# Antibody contacts on an acidic helix of a nucleotidyltransferase domain

The antibody Fv covered an acidic helix with an exposed leucine, the loop after it, and the edge of another helix. This surface belonged to a nucleotidyltransferase domain-containing protein from Coriobacteriia. Every structure and every effect on binding described here was computed, not measured.

Target sequence: MENTGIKQSVLESIVECARRHGLARVVLFGSRARGSHRPKSDIDLALAGGDQTRFVLDLEEEAPTLLRFDFVNLDGPASPELLARIQTDGKVLYEEAR

Starting antibody: VH: EVQLQQSGPGLVKPSQTLSLTCAISGDSVSSSNVFWNWIRQSPSRGLEWLGRTVYLSQWLNDYAVSVKSRITINPDTSKNQFSLQLNSVTPEDTAVYYCARKEKPYSSGRPKSETDVWGQGTMVTVSS VL: QAVVTQPASVSGSPGQSITISCTGTSSDVGSMDRASWYQQHPGKAPKLIIYEVSKRPSGISYRFSGSKSGNTASLTISGLQAEDEANYYCSSGPSLSSFGGGTKVTVL

Here is the predicted structure of the unmutated complex.
């Protein structure tokens, strides 16, 4: 997770929240995944499986950061361009043990 | 200073809809990073969270599993309030109902006393 | 959401210190690293007195302190006073969705 500019405490919140709500995978993408972010850049997360609505709401309330999150639902319709960027640049933050 | 003013009837008959309103002063219901909650309290259940609404580029709602099939929480930006509707009530829904404002802990540098504001509570009795 | 356990009651004499424990269940609860504590007097809404384990909101007496060890958070009230007689609720995190069952504090 180096060169993302995301504090360890925030990464831990993402992982704990993903586990709590049964997500299959959480992938960081966008400028923070590429290392081209600015200090206030959003944290872009692609989500698969689980109760994504509860994950989003709990993460937004609990994560110790002033940064914004942007979310993409990988189980829903997503443009081929976006999926390609996630595959190219993405860093897996959480994946269930199955 | 943020204040929450509750209103609504204190007596509701079984099978009817419980409806409460929480009016907001000193803040906007559409403020980002602010969660608007309903909680109830009874001797048998203690403090029981019912649900929340928040504006995160769109309105999102989250409801407790125990009431999910019967509950609706609605923001009203024109009146600067948010409401609770609980359908098909029974005597087990008798409780004191609270609205509460919860700001994301790290969303501002303001004193923490401004991040956890509660309404005064409304006693609702469900009885024939 | 996380399930936490607290004792039903604790008592103490004026001037003494008391401690209320709050333990997350070991099977699937979140850590107590962000534990919060609320005070509730009869007929009033709960009031946040401790957040993030040990931090006090503005206006909360220094007599209230919080700590944790492992998956147990503790609220300590020093210099116990009559107005401290109330119910105290813990939560494993900052959200309002995870309250414990409450602890009645009695001042003898």
């Amino acid at each position: 997770m180096e060169n993302t500019g995301i504090k360890q405490s925030v990464l831990e919140s993402i992982v704990e929240c993903a586990r709590r709500h049964g997500l299959a995978r959480v992938v960081l993408f966008g400028s923070r995944a590429r290392g081209s972010h600015r200090p206030k850049s959003d944290i872009d997360l692609a989500l698969a499986g689980g109760d994504q609505t509860r994950f989003v709401l709990d993460l937004e309330e609990e994560a110790p950061t002033l940064l914004r999150f942007d979310f993409v639902n990988l189980d829903g319709p997503a443009s081929p361009e976006l999926l390609a960027r996630i595959q190219t640049d993405g860093k897996v933050l959480y994946e269930e043990a199955r | 200073e943020v204040q929450l003013q509750q209103s609504g009837p204190g007596l509701v008959k079984p099978s009817q809809t419980l409806s409460l309103t929480c009016a907001i002063s000193g803040d906007s219901v559409s403020s980002s990073n602010v969660f608007w909650n309903w909680i109830r309290q009874s001797p048998s259940r203690g403090l029981e969270w019912l649900g929340r609404t928040v504006y995160l580029s769109q309105w999102l709602n989250d409801y407790a599993v125990s009431v999910k099939s019967r509950i609706t929480i609605n923001p009203d930006t024109s009146k600067n309030q948010f409401s609770l509707q609980l359908n098909s009530v029974t005597p087990e829904d008798t409780a004191v109902y609270y609205c509460a404002r919860k700001e994301k802990p790290y969303s501002s540098g303001r004193p923490k006393s401004e991040t956890d504001v509660w309404g005064q509570g409304t006693m609702v009795t469900v009885s024939s | 959401q996380a399930v936490v356990t607290q004792p039903a009651s604790v008592s103490g004499s004026p001037g003494q210190s008391i401690t209320i424990s709050c333990t997350g269940t070991s099977s699937d609860v979140g850590s107590m690293d962000r534990a919060s504590w609320y005070q509730q007097h009869p007929g009033k809404a709960p009031k946040l007195i401790i957040y993030e384990v040990s931090k006090r909101p503005s206006g909360i007496s220094y007599r209230f302190s919080g700590s944790k060890s492992g998956n147990t958070a503790s609220l300590t009230i020093s210099g116990l006073q009559a107005e401290d007689e109330a119910n105290y609720y813990c939560s494993s995190g900052p959200s309002l969705s995870s309250f414990g069952g409450g602890t009645k504090v009695t001042v003898l």

Numbering runs sequentially along each chain and follows no antibody scheme.

## The rim and the helix face

The first design changed heavy-chain valine 34 to threonine, at a CDR-H1 position with no lasting target contact. It was predicted to bind about as well as the starting antibody, which remained the incumbent. Threonine did not engage the target either, so its hydroxyl probably had little to influence.

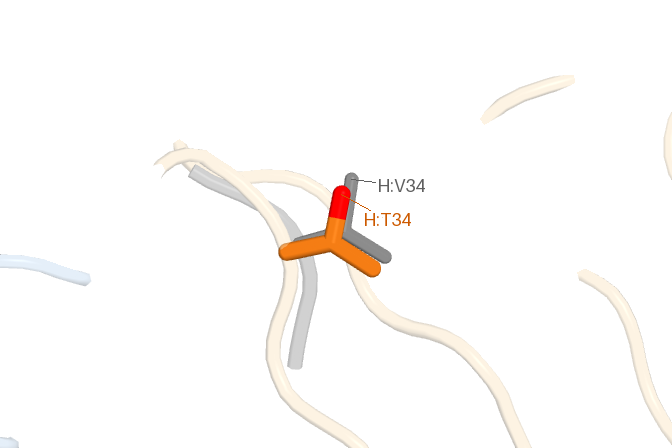
Heavy-chain valine 34 to threonine, with the old side chain gray and the new one orange; target residues, blue in close-ups, were too distant to draw. Dashes in these pictures mark polar contacts in a single prediction; some don't hold up in repeat predictions, and the text doesn't count them.

Heavy-chain arginine 52 to histidine came with heavy-chain serine 108 to arginine. Arg52 had rested on target Leu57 and formed salt bridges with target Asp58 and Glu61, while Ser108 had grazed target Leu66. Predicted binding was far worse, and the complex could not be modelled reliably. A shorter, mostly neutral histidine would struggle to keep those bridges, although the other edit may have contributed.

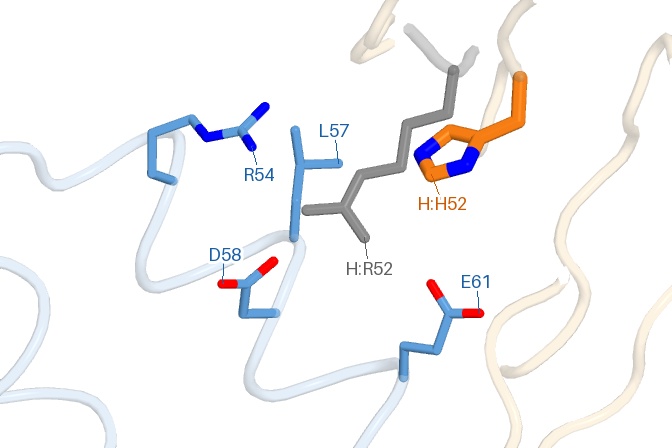
Heavy-chain arginine 52 to histidine, with target Arg54, Leu57, Asp58 and Glu61.

Another design combined heavy-chain phenylalanine 35 to valine with heavy-chain asparagine 61 to methionine. The ring had lain against target Glu60 and Glu61, and the asparagine had brushed target Thr53 and Leu57. Predicted binding hardly moved, and neither edit was kept. Val35 retained only target Glu61, Met61 grazed target Thr53, and heavy-chain Val54 settled against target Leu57, perhaps offsetting the missing ring.

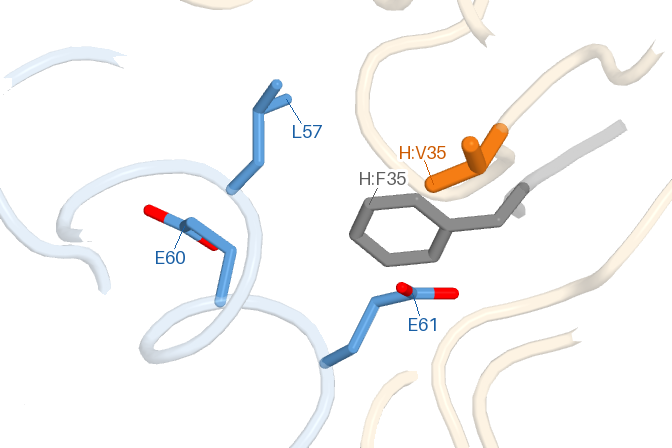
Heavy-chain phenylalanine 35 to valine, with target Leu57, Glu60 and Glu61.

Light-chain arginine 34 to tyrosine replaced a CDR-L1 residue in faint contact with target Ser13 and Glu62. The design was predicted to bind worse and was dropped. No dependable placement emerged to show new contacts, but losing a positive charge beside an acidic surface was a plausible cause.

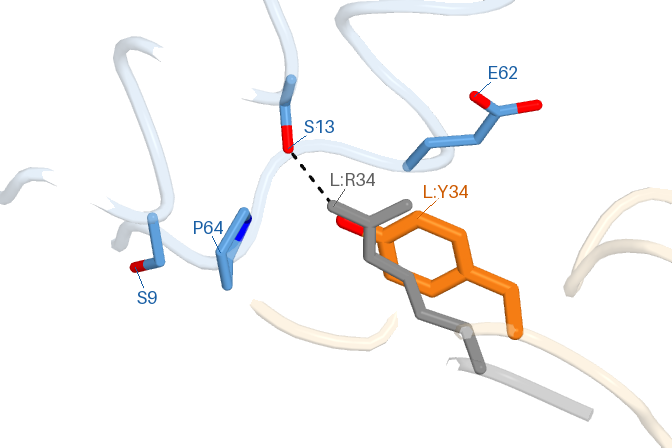
Light-chain arginine 34 to tyrosine, with target Ser9, Ser13, Glu62 and Pro64.

## The CDR3 loops and the end of the helix

In CDR-H3, heavy-chain proline 105 to valine altered a residue that had only just reached target Glu61. This design was predicted to bind better and became the incumbent. Val105 formed a backbone-to-backbone hydrogen bond with target Glu61 and leaned on target Glu62. Proline lacks an amide hydrogen and restricts the chain, so replacing it probably let the backbones pair.

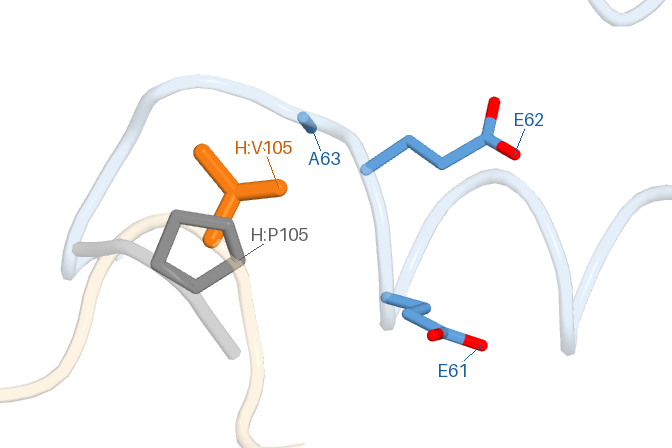
Heavy-chain proline 105 to valine, with target Glu61, Glu62 and Ala63.

Heavy-chain phenylalanine 35 to leucine, heavy-chain tyrosine 106 to threonine and light-chain proline 94 to serine followed together. On the target, the phenylalanine had covered Leu57, Glu60 and Glu61, the tyrosine Pro64, Thr65 and Leu66, and the proline Glu62. The combination was predicted to bind far worse and gave no trustworthy arrangement. Shrinking all these side chains probably removed too much packing, though the blame could not be apportioned.

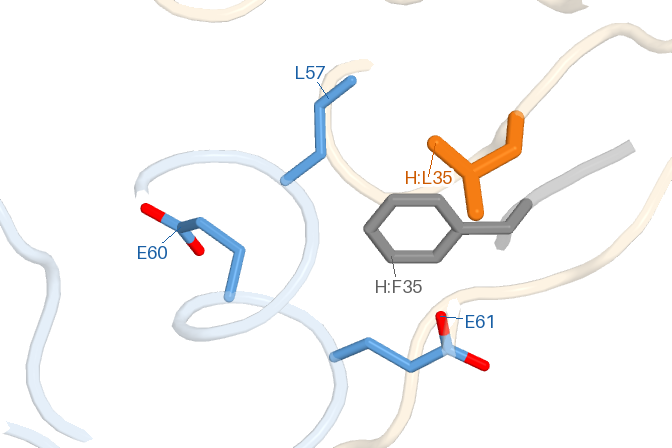
Heavy-chain phenylalanine 35 to leucine, with target Leu57, Glu60 and Glu61.

The heavy chain next received valine 54 to alanine, serine 107 to leucine and aspartate 116 to valine. Its Val54 had skimmed target Leu57, its Ser107 had skimmed target Leu66, and its Asp116 had no persistent contact. Binding was predicted to be better, and all three edits were carried forward.

The new side chains touched no more than the old ones, but their neighbors shifted. Heavy-chain Leu56 reached target Leu57, and heavy-chain Lys102 formed a salt bridge with target Glu61. Heavy-chain Lys104 traded its salt bridge with target Glu60 for a hydrogen bond to that residue's backbone, while heavy-chain Val105 lost its packing against target Glu62. The benefit therefore seemed indirect and could not be assigned to one edit.

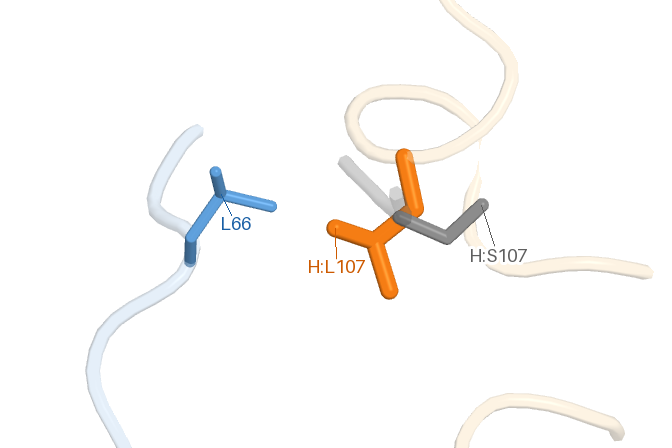
Heavy-chain serine 107 to leucine, with target Leu66.

In CDR-L3, light-chain serine 95 to threonine was paired with light-chain serine 97 to lysine. Ser95 had lightly touched target Asp58, Glu61 and Glu62, and Ser97 target Arg54. The pair was predicted to bind better, making this the new incumbent. Thr95 nestled against target Glu61 and Glu62, and Lys97 formed a salt bridge with target Asp58, while heavy-chain Asp62 left target Leu57. Either the added methyl group or the added charge could have helped, the latter perhaps by easing repulsion between target Asp58 and heavy-chain Asp62.

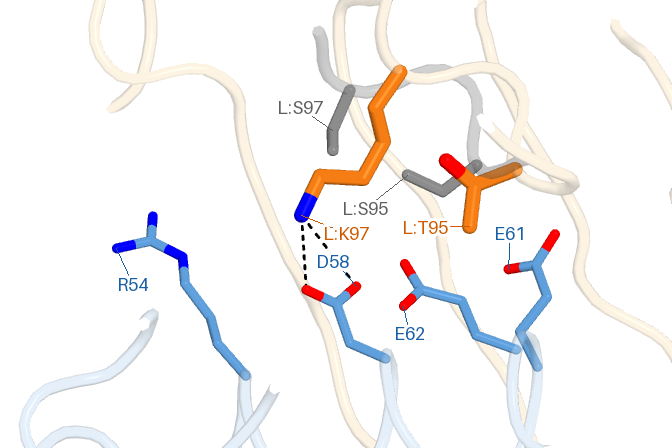
Light-chain serine 95 to threonine and serine 97 to lysine, with target Arg54, Asp58, Glu61 and Glu62.

## The hydrophobic patch and the target loop

Heavy-chain phenylalanine 35 to isoleucine was tried with heavy-chain alanine 54 to leucine. The ring had spanned target Leu57, Glu60 and Glu61, whereas the alanine had scarcely met target Leu57. This design was predicted to bind far worse. Ile35 held only target Glu61, although the new leucine reached target Leu57 and Glu60. Heavy-chain Leu56 lost target Leu57, heavy-chain Leu60 lost target Thr53, and heavy-chain Lys104 reverted from the backbone of target Glu60 to a salt bridge. Redistributing bulk may have unseated these neighbors.

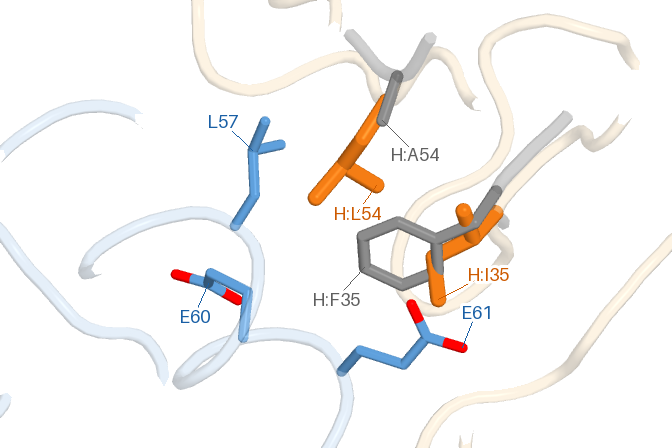
Heavy-chain phenylalanine 35 to isoleucine and alanine 54 to leucine, with target Leu57, Glu60 and Glu61.

Heavy-chain asparagine 61 to aspartate, heavy-chain lysine 104 to isoleucine and light-chain threonine 95 to histidine made up the next design. The asparagine had grazed target Thr53 and Leu57, and the threonine had sat against target Glu61 and Glu62. The lysine had lain along target Glu60 and hydrogen-bonded to the target backbone at Glu60, Ala63 and Thr65.

Far worse binding was predicted. Ile104 still touched target Glu60 but made no hydrogen bonds, His95 kept only faint contact, and heavy-chain Leu56 slipped off target Leu57. The aspartate touched what the asparagine had. Loss of the lysine's amino group, looser packing and a more negative antibody were all possible causes.

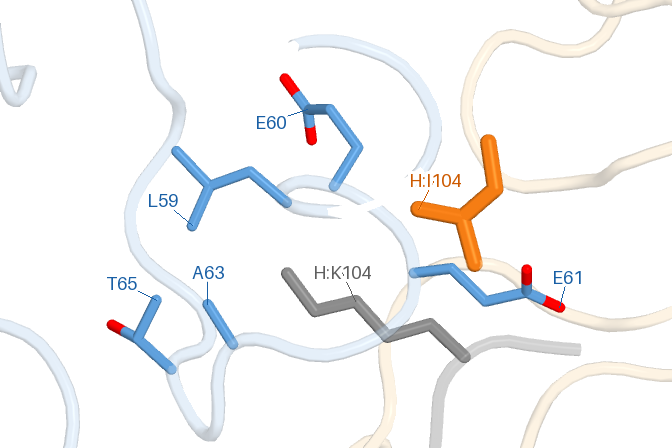
Heavy-chain lysine 104 to isoleucine, with target Leu59, Glu60, Glu61, Ala63 and Thr65.

Heavy-chain leucine 60 to valine, heavy-chain leucine 107 to aspartate and light-chain aspartate 28 to glycine were also combined. In the incumbent, Leu60 had covered target Thr53, Val56 and Leu57, Leu107 had rested on target Pro64, and Asp28 had brushed target Glu16 and Arg19. The result was predicted to bind far worse. Val60 reached only target Leu57, Asp107 lost steady contact, and Gly28 just grazed target Glu16. Reduced hydrophobic cover was a likely cost, even though heavy-chain Asp62 picked up target Leu57 and heavy-chain Tyr106 picked up target Pro64.

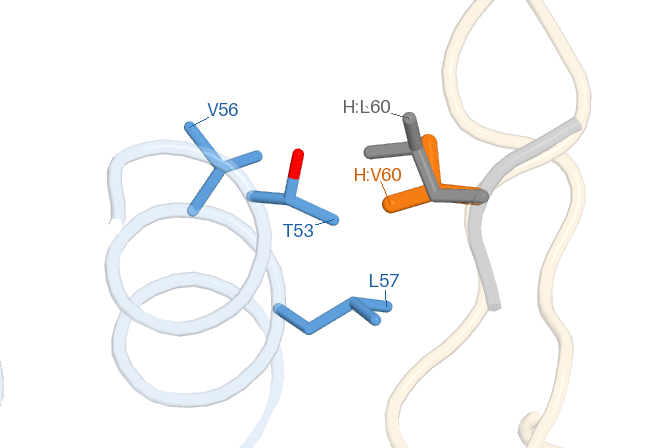
Heavy-chain leucine 60 to valine, with target Thr53, Val56 and Leu57.

Heavy-chain leucine 56 to valine shortened a CDR-H2 side chain lying against target Leu57 and Glu60. Predicted binding was essentially unchanged, so the incumbent stayed. The valine kept target Glu60 and exchanged target Leu57 for the target's Val56, apparently an even trade of nonpolar contacts.

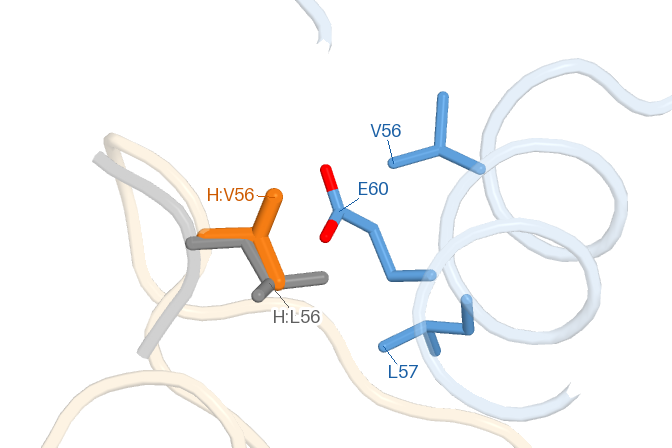
Heavy-chain leucine 56 to valine, with target Val56, Leu57 and Glu60.

## The acidic middle of the helix

Heavy-chain arginine 52 to asparagine, heavy-chain leucine 60 to tyrosine and light-chain threonine 95 to isoleucine came together. On the target, the arginine had engaged Leu57, Asp58 and Glu61, the leucine Thr53, Val56 and Leu57, and the threonine Glu61 and Glu62. The design was predicted to bind far worse.

Asn52 and Ile95 made only glancing contacts, and Tyr60 missed target Thr53. Light-chain Lys97 gained a salt bridge with target Glu61. Light-chain Arg34 swapped its hydrogen bond to the backbone of target Glu62 for a salt bridge, but also approached the like charge of target Arg20. These pairings probably failed to replace those of heavy-chain Arg52, though that edit was not isolated.

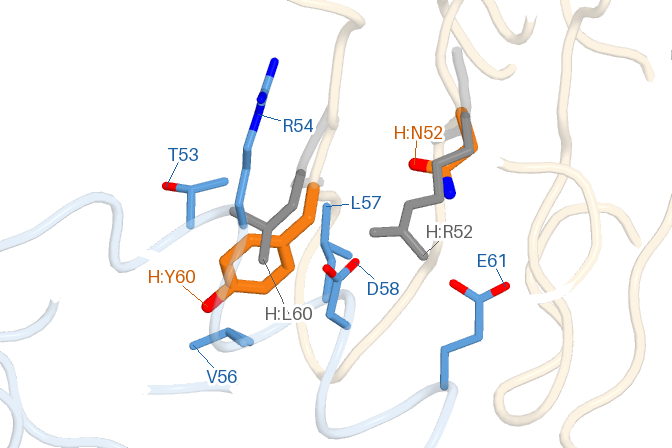
Heavy-chain leucine 60 to tyrosine and arginine 52 to asparagine, with target Thr53, Arg54, Val56, Leu57, Asp58 and Glu61.

Heavy-chain phenylalanine 35 to arginine placed a positive charge where the ring had met target Leu57, Glu60 and Glu61. The prediction was for far worse binding. Yet Arg35 formed a salt bridge with target Glu61, hydrogen-bonded to the backbone of target Leu57 and packed against both. It no longer covered target Glu60, which heavy-chain Lys104 now bridged while releasing the backbone of target Thr65. The new polar contacts may not have repaid the cost of burying a charge and losing the ring.

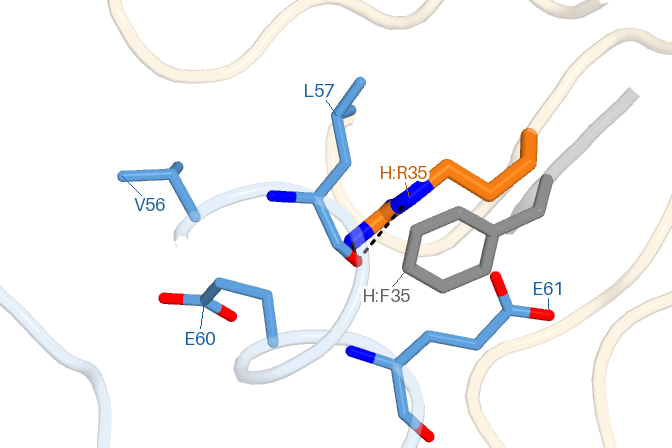
Heavy-chain phenylalanine 35 to arginine, with target Val56, Leu57, Glu60 and Glu61.

A further design changed heavy-chain phenylalanine 35 to methionine, arginine 52 to asparagine and lysine 104 to threonine. These residues had respectively packed across the target helix, paired with target Asp58 and Glu61, and held the target backbone at Glu60, Ala63 and Thr65. It was predicted to bind far worse than the incumbent. No reliable complex emerged, plausibly because packing, charge pairing and hydrogen bonding were disturbed at once.

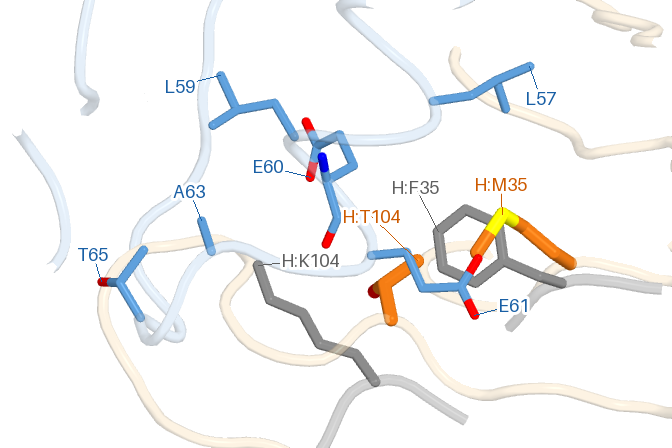
Heavy-chain lysine 104 to threonine and phenylalanine 35 to methionine, overlaid on the incumbent's pose, with target Leu57, Leu59, Glu60, Glu61, Ala63 and Thr65.

## The whole interface

The best design carried heavy-chain valine 54 to alanine, proline 105 to valine, serine 107 to leucine and aspartate 116 to valine, plus light-chain serine 95 to threonine and serine 97 to lysine. It was predicted to bind far better than the starting antibody, and its interface was modelled with confidence.

Final antibody: VH: EVQLQQSGPGLVKPSQTLSLTCAISGDSVSSSNVFWNWIRQSPSRGLEWLGRTAYLSQWLNDYAVSVKSRITINPDTSKNQFSLQLNSVTPEDTAVYYCARKEKVYLSGRPKSETVVWGQGTMVTVSS VL: QAVVTQPASVSGSPGQSITISCTGTSSDVGSMDRASWYQQHPGKAPKLIIYEVSKRPSGISYRFSGSKSGNTASLTISGLQAEDEANYYCSSGPTLKSFGGGTKVTVL

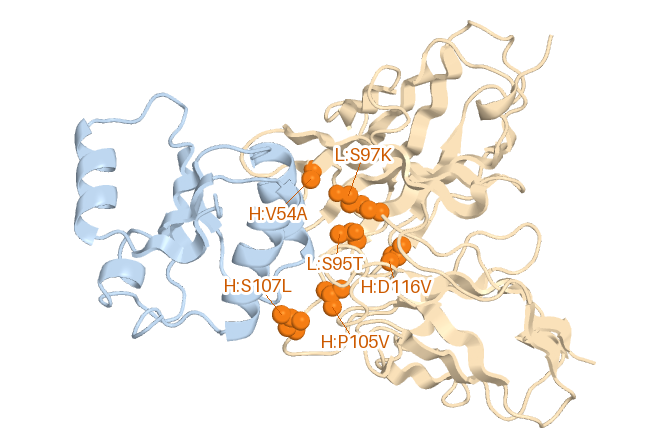
The final complex, with the target pale blue, the antibody pale orange and side chains differing from the start as orange spheres.

The predictions favored nonpolar cover around target Leu57, supplied by heavy-chain Phe35 and Leu60, with leucine or valine at heavy-chain position 56. Heavy-chain Tyr106 and Leu107 extended that cover onto the target loop, and light-chain Pro94 and Thr95 fitted against the end of the helix.

Around this core they favored positive side chains: heavy-chain Arg52 and light-chain Lys97 for the target's carboxylates, and heavy-chain Lys104 and light-chain Arg34 for its backbone. Heavy-chain Asp62 paired with target Arg54, and heavy-chain position 105 did better with valine, whose backbone was free to hydrogen-bond.

The clearest things to avoid were arginine at heavy-chain position 35, proline at heavy-chain position 105 and tyrosine at light-chain position 34. Every design replacing heavy-chain Arg52, Leu60 or Lys104 was also predicted to bind far worse, although each carried other edits too.